# Designing a minibinder against a Mycena venus lectin domain

The target is the Ricin B lectin domain-containing protein from Mycena venus.

Target sequence: MILSDFQGNILDNSFANPKFPPIANNAVIGQSPNSPPTGTGQQWMWRTANATLGTLSIQNAVNGVWLSYPGATNPDQLSSFVGATTQLSQSQALAFRLFCSDTENSTYIAERESGFMLTSWPAEIGSPTTPVTYDGGALRPEQLWTFEYQPSA

Starting binder sequence: LEKYKIEIKERESGGIVITVSRDGQVNLFYIPPDITEEDKKEIMRALKRIEKENREIWVSGLISLLREIERRRR

This is the structural model for those sequences.
């Protein structure tokens, strides 16, 4: 799937290069859409984290890294100043709960324990890259993600 | 041992994007425009320590500092 923010940028593992091994603690950002976004660091997958609790993790489709946070064993250390990062195993991935909105295929993505939401900050003119962090949830437009599924290859 | 590369980009809004990278690993930080000059100075000192000492523990120290600064702003 592709995750688009309020401004049309895509959740991007910008270092998803198949020439190099996947790495932990690497920045996940908002980026202009690739042409196409499939087969790139802009392609992600939902993965069950806990089926009973209804939580999900988010895995990159290119190199198998997980959407997370630096030092992700303690999610009460989340800060909106610190960018989202990769981790190599699901046990180090953040677990999220989705809160659907009235808009079709749109959701808020909240970290299960803290309630902090995946947040894309406004881009500036001439700067297509946006910071992506976990900020305190207020159901703001910056916290609403539109998802689009890709056909199976 | 590769040295940490630190890039600081001030946005027109006054927000600051900081990247700290080594060996292809990139940590990104976003500092909002309303942060105090005192807190900016603390952040700059933490960045200089990372650059001077070139140790991952000081990147973790920056993360802890940023969480503390955010908490104080409530």
């Amino acid at each position: 799937m592709i995750l688009s923010d309020f401004q049309g940028n895509i959740l991007d593992n910008s270092f998803a290069n198949p020439k190099f091994p996947p790495i932990a603690n690497n920045a996940v950002i908002g980026q202009s859409p690739n042409s196409p976004p499939t087969g790139t660091g802009q392609q992600w997958m939902w993965r069950t984290a806990n089926a009973t609790l209804g939580t999900l993790s988010i895995q990159n489709a290119v190199n198998g890294v997980w959407l997370s946070y630096p030092g992700a064993t303690n999610p009460d250390q989340l800060s909106s100043f610190v960018g989202a990062t990769t981790q190599l195993s699901q046990s180090q991935a953040l677990a999220f709960r989705l809160f659907c909105s009235d808009t079709e295929n749109s959701t808020y993505i909240a970290e299960r324990e803290s309630g902090f939401m995946l947040t894309s900050w406004p881009a500036e003119i001439g700067s297509p890259t946006t910071p992506v962090t976990y900020d305190g949830g207020a159901l703001r437009p910056e916290q609403l993600w539109t998802f689009e599924y890709q056909p199976s290859a | 041992l590769e040295k940490y590369k630190i890039e600081i980009k001030e946005r027109e809004s006054g927000g600051i994007v900081i990247t700290v990278s080594r060996d292809g690993q990139v940590n990104l930080f976003y500092i909002p425009p309303d942060i105090t000059e005192e807190d900016k100075k603390e952040i700059m000192r933490a960045l200089k320590r990372i650059e001077k000492e070139n140790r991952e523990i000081w990147v973790s120290g920056l993360i802890s500092l940023l969480r503390e600064i955010e908490r104080r702003r409530r």

All structures and outcomes here are computed predictions, not measurements, and real binding may differ.

## 1. L28→Y/I63→V

With L28→Y/I63→V, predicted binding is reduced. In the starting binder, L28 on strand 3 pairs its backbone with target G83 and rests on target P131, while I63 on helix 2 meets target P70 and V82. The variant cannot be placed reliably, so crowding by tyrosine is only a guess. The starting design remains the incumbent.

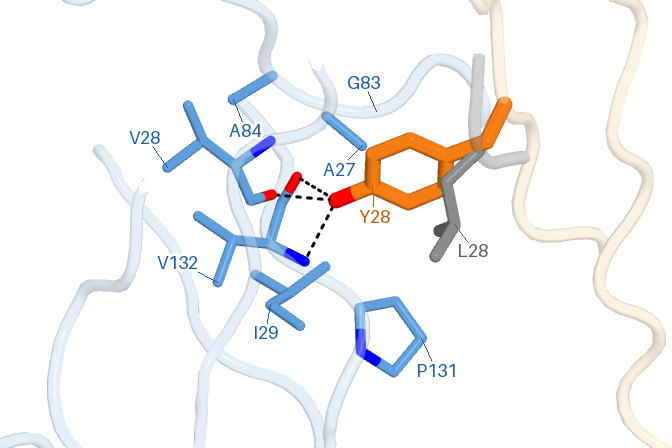
L28→Y near target A27, G83 and P131, with the old side chain gray, the new one orange and target residues blue. Only one of the repeated predictions is pictured each time, with dashes for its possible hydrogen bonds; the text goes by what most predictions agree on, which may be fewer bonds.

## 2. R11→I/L28→E/Y30→F

R11→I/L28→E/Y30→F is expected to be a far weaker binder and is dropped. Binder R11, on strand 1, forms a salt bridge with target E124, and binder L28 and Y30 both cover target P131. No dependable pose emerges for the variant. Losing the bridge and bringing a charge to a nonpolar patch are both plausible costs.

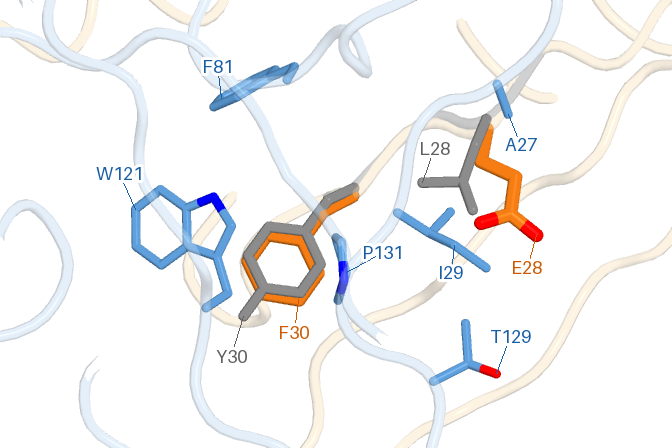
L28→E/Y30→F, laid onto the earlier design's pose, near target F81, W121 and P131.

## 3. Y30→M/R67→V

Y30→M/R67→V improves predicted binding and becomes the incumbent. Methionine keeps the backbone pairing with target F81 and the packing against W121 and P131. On helix 2, valine still touches target Q77 but gives up arginine's contacts with D76 and S79. Binder I35 now reaches target F81, though the contacts do not clearly explain the gain.

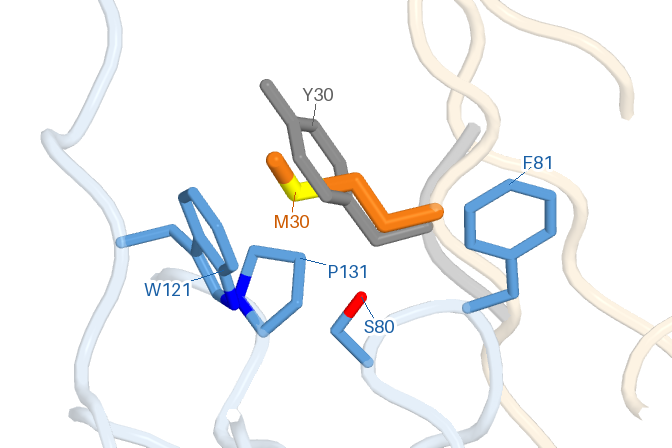
Y30→M beside target F81, W121 and P131.

## 4. I31→V/R74→Y

After I31→V/R74→Y, predicted binding is reduced, and the incumbent stays. Binder I31 on strand 3 lies against target F81, and the binder's terminal R74 against target F116. Neither replacement holds a lasting contact, and valine may simply be too short. Binder Q25 also loses its hydrogen bond to target A24.

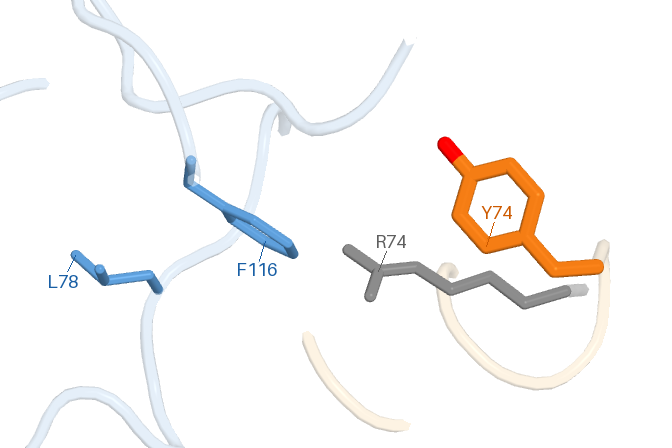
R74→Y near target L78 and F116.

## 5. E70→Q/R71→Y

The helix 2 swaps E70→Q/R71→Y sharply reduce predicted binding and are discarded. Glutamine preserves hydrogen bonds to target S79 and S80 and removes a like charge near target D135, but no longer packs against S80. Tyrosine loses arginine's packing and hydrogen bond at target D76. Either swap could be responsible.

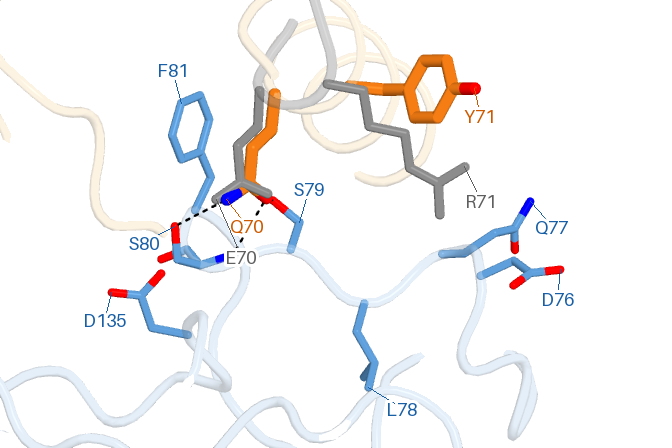
E70→Q/R71→Y near target D76, S79, S80 and D135.

## 6. N27→L/S60→D/E70→D

N27→L/S60→D/E70→D gives a stronger predicted binder, and all three swaps carry forward. On strand 3, leucine settles against target N25, which asparagine only grazes. Binder D70 still hydrogen-bonds to target S79 and the S80 backbone, and its shorter side chain holds the charge away from target D135, possibly easing repulsion. Binder D60, like the serine before it, has no stable target contact.

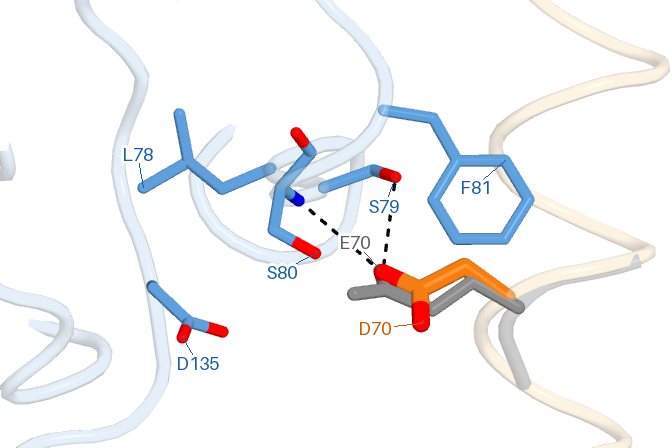
E70→D near target S79, S80, F81 and D135.

## 7. S13→D/L28→F/L66→E

With S13→D/L28→F/L66→E, predicted binding is greatly reduced, so the incumbent stands. The new pose is uncertain, but the old contacts suggest risks. Aspartate puts a loop charge near target E124, phenylalanine adds bulk beside target A27, and glutamate replaces a helix leucine lying on the hydrophobic target residues F81 and V82.

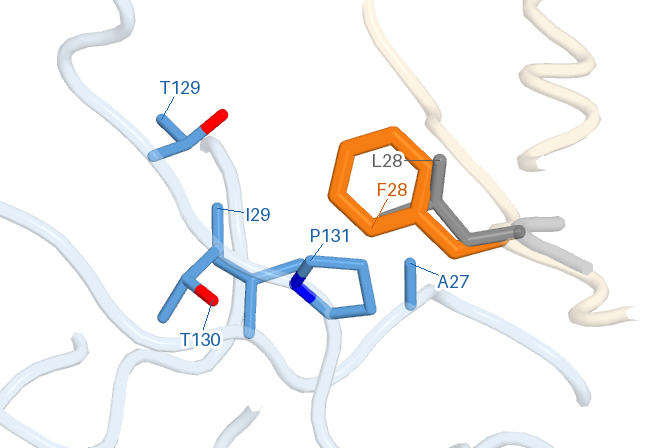
L28→F near target A27, I29 and P131.

## 8. F29→L/M30→H

F29→L/M30→H leaves predicted binding essentially unchanged and is not adopted. Leucine still covers target V82, and histidine takes over methionine's contacts with target F81, W121 and P131. Binder D70 gains a hydrogen bond to target S80, while binder Q25 and V26 shed some contacts, so the effects may cancel.

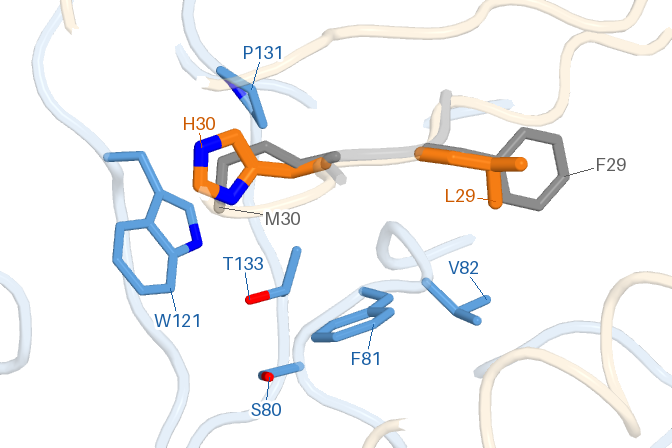
F29→L/M30→H beside target V82, W121 and P131.

## 9. G15→A/M30→Y

G15→A/M30→Y is expected to be a stronger binder and takes over as incumbent. The restored tyrosine has the same partners as methionine, though its broad ring may suit target W121 and P131 better. Binder D70 adds a hydrogen bond to target S80. Binder position 15, on strand 2, stays off the interface, but alanine could steady the fold. Neither swap is tested alone.

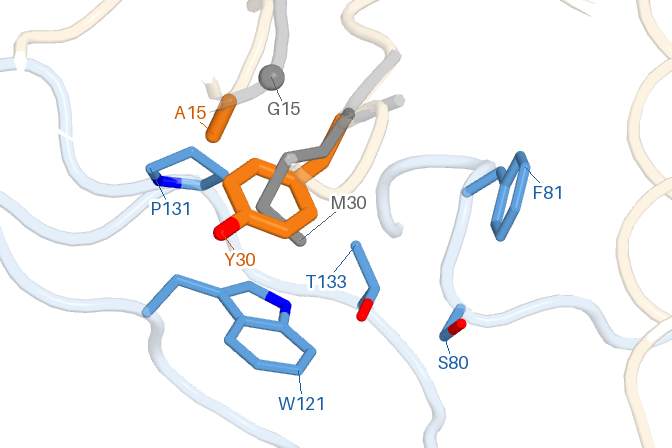
G15→A/M30→Y, with target F81, W121 and P131.

## 10. L66→F/R71→S

L66→F/R71→S reduces predicted binding and is set aside. Phenylalanine retains leucine's packing against target F81 and V82 and adds a backbone hydrogen bond to target S79. Serine, however, loses arginine's bond to the target D76 backbone. As in variant 5, that lost reach may matter, although the bulkier ring could also contribute.

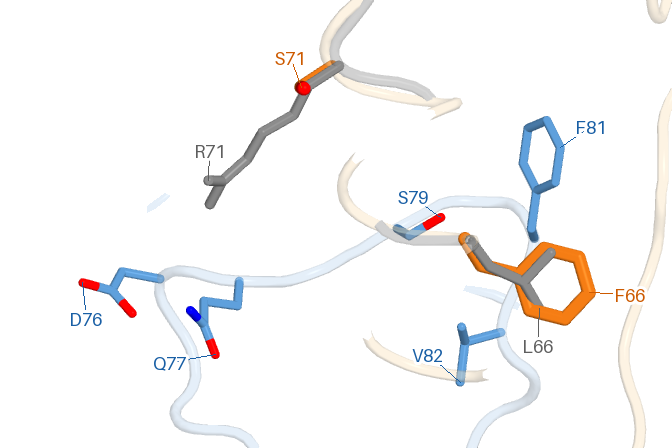
L66→F/R71→S near target D76, S79, F81 and V82.

## 11. L27→N/V67→R/D70→E

L27→N/V67→R/D70→E restores three starting residues, and predicted binding falls steeply. Asparagine gives up the packing against target N25, and binder Q25 loses its own against target I23 and N25. Arginine touches target Q77 and S79 just as valine does, while glutamate again brings negative charge close to target D135. The incumbent's trio is supported as a group and stays.

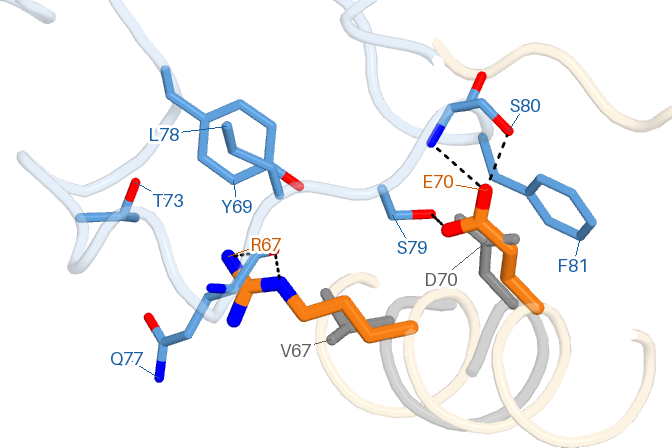
V67→R/D70→E beside target Q77, S79, S80 and F81.

## 12. F29→L/D70→P

F29→L/D70→P is expected to be a weaker binder and is dropped. Leucine maintains contact with target V82, as in variant 8. Proline is the likelier cause: it touches target F81 but loses aspartate's hydrogen bonds to S79 and S80. It may also distort the helix end, since binder R73 and R74 leave target F81 and F116.

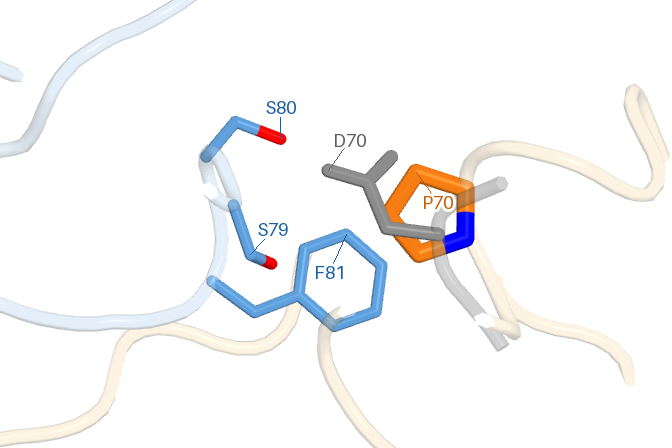
D70→P beside target S79, S80 and F81.

## 13. R11→H/I69→V/D70→F

With R11→H/I69→V/D70→F, predicted binding is much reduced, and no swap is kept. Histidine still touches target E124 but lacks arginine's hydrogen bonds to the target backbone at P122 and T129. Valine stays on target F81. Phenylalanine packs against target S79, S80, F81 and F116, but its ring cannot supply aspartate's hydrogen bonds. The added packing apparently fails to offset the polar losses.

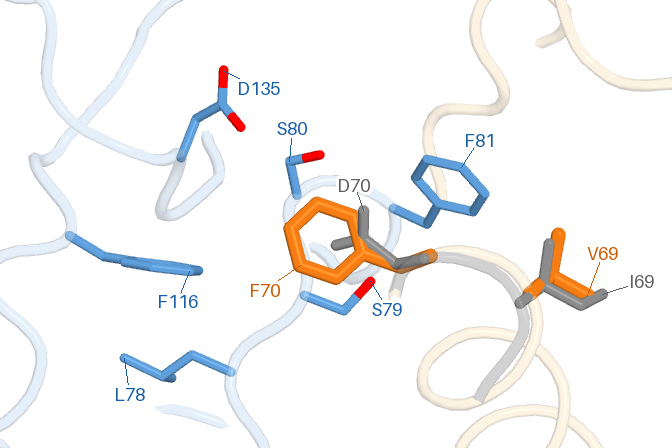
I69→V/D70→F near target S79, S80, F81 and F116.

## 14. L27→I/Y30→Q

L27→I/Y30→Q yields a far weaker predicted binder, leaving the incumbent in place. Isoleucine meets target P70 instead of N25. Glutamine keeps tyrosine's partners, but a polar amide may cover target W121 and P131 less well than a ring or methionine. Binder L28 also moves from target P131 to A27.

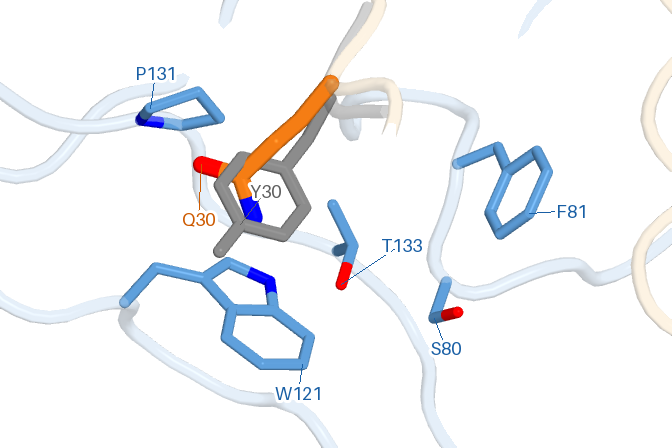
Y30→Q beside target F81, W121 and P131.

## 15. V26→I/L66→N

V26→I/L66→N cuts predicted binding substantially and is rejected. On strand 3, isoleucine preserves valine's backbone bonds and its contact with target F15, and adds packing against target A27. Asparagine holds target F81 but loses V82, and binder R71 releases target D76. Together with variant 7, this suggests that binder position 66 prefers a hydrophobic side chain.

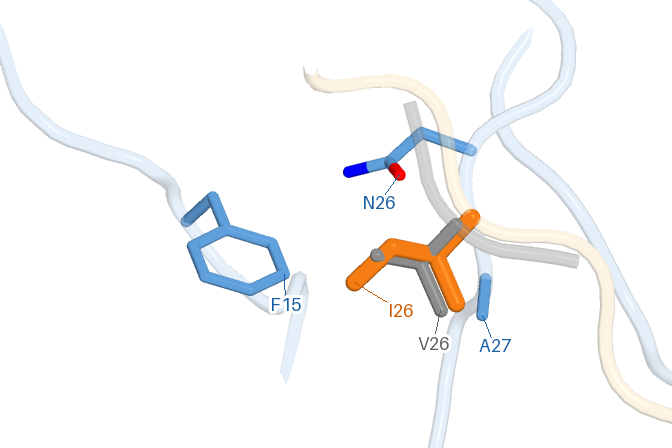
V26→I beside target F15, N26 and A27.

## 16. V26→F/I63→E

For V26→F/I63→E, predicted binding is greatly reduced, and the incumbent holds. The contacts offer no clear reason: phenylalanine keeps valine's interactions and adds packing against target S14 and A27, while glutamate still touches target P70. The ring may fit awkwardly, or the charge may be costly beside a nonpolar proline.

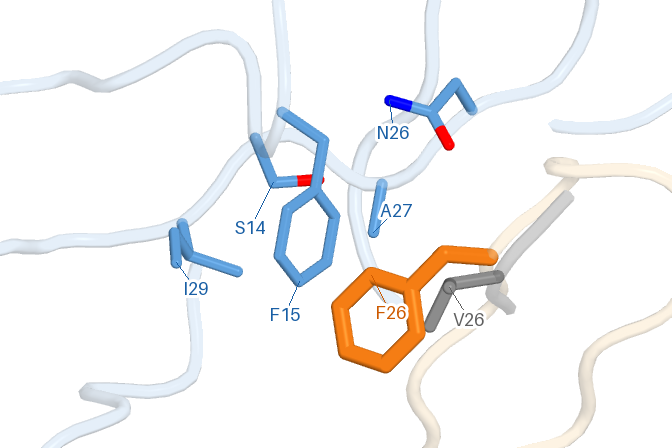
V26→F near target S14, F15 and A27.

## 17. K9→E/E12→S/I31→L

With K9→E/E12→S/I31→L, predicted binding is improved, and the swaps are kept. On strand 1, glutamate hydrogen-bonds to target S127, whereas lysine has no regular partner. Binder loop residue S12 retains the backbone bond to target E124 and adds a side-chain bond, while removing an acid from that neighborhood. Leucine, like isoleucine, rests on target F81. The new polar contacts plausibly help, but no swap is isolated.

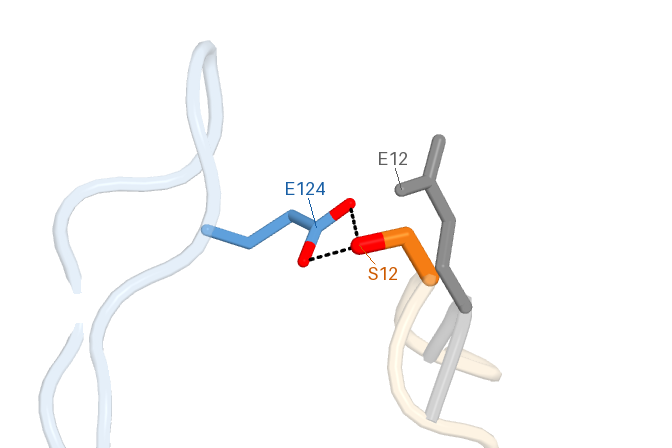
E12→S beside target E124.

## The resulting design

Variant 17 is the best overall and is expected to be a far stronger binder than the start. It carries K9→E/E12→S/G15→A/N27→L/I31→L/S60→D/R67→V/E70→D.

Final binder sequence: LEKYKIEIEERSSGAIVITVSRDGQVLLFYLPPDITEEDKKEIMRALKRIEKENREIWVDGLISLLVEIDRRRR

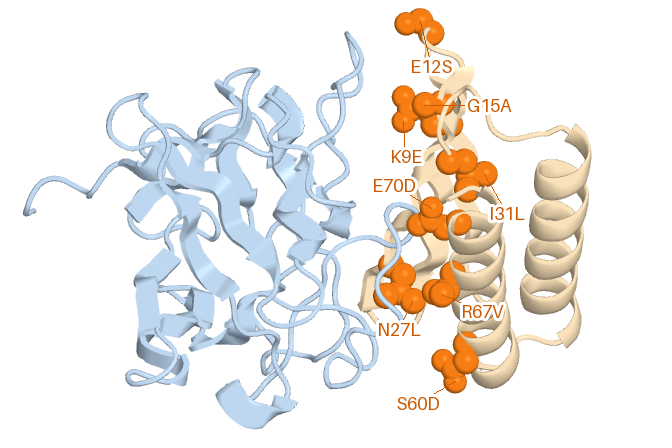
The final complex, with the target pale blue, the binder pale orange and side chains that differ from the start as orange spheres.

## What this target wants

Because every variant combines swaps, preferences at single positions are inferences. The predictions favor a binder strand whose backbone at positions 26, 28 and 30 pairs with target A27, G83 and F81. Its side chains are largely nonpolar: valine at 26, leucine at 27 and 28, and tyrosine at 30 over target W121 and P131, where methionine and histidine also appear workable. Binder L31, P32, L66 and I69 surround target F81, while binder F29 and I63 cover target V82 and P70.

Around this core, the predictions favor polar groups of suitable reach. Binder D70 bonds to target S79 and S80 while staying clear of D135, and binder R11 and R71 extend to the target backbone. Binder E9 and S12 engage target S127 and E124.

They argue against charged or polar residues at binder positions 63 and 66, extra bulk at 26 and 28, a shorter side chain at 31, and swaps that sacrifice the hydrogen bonds at 11, 70 or 71.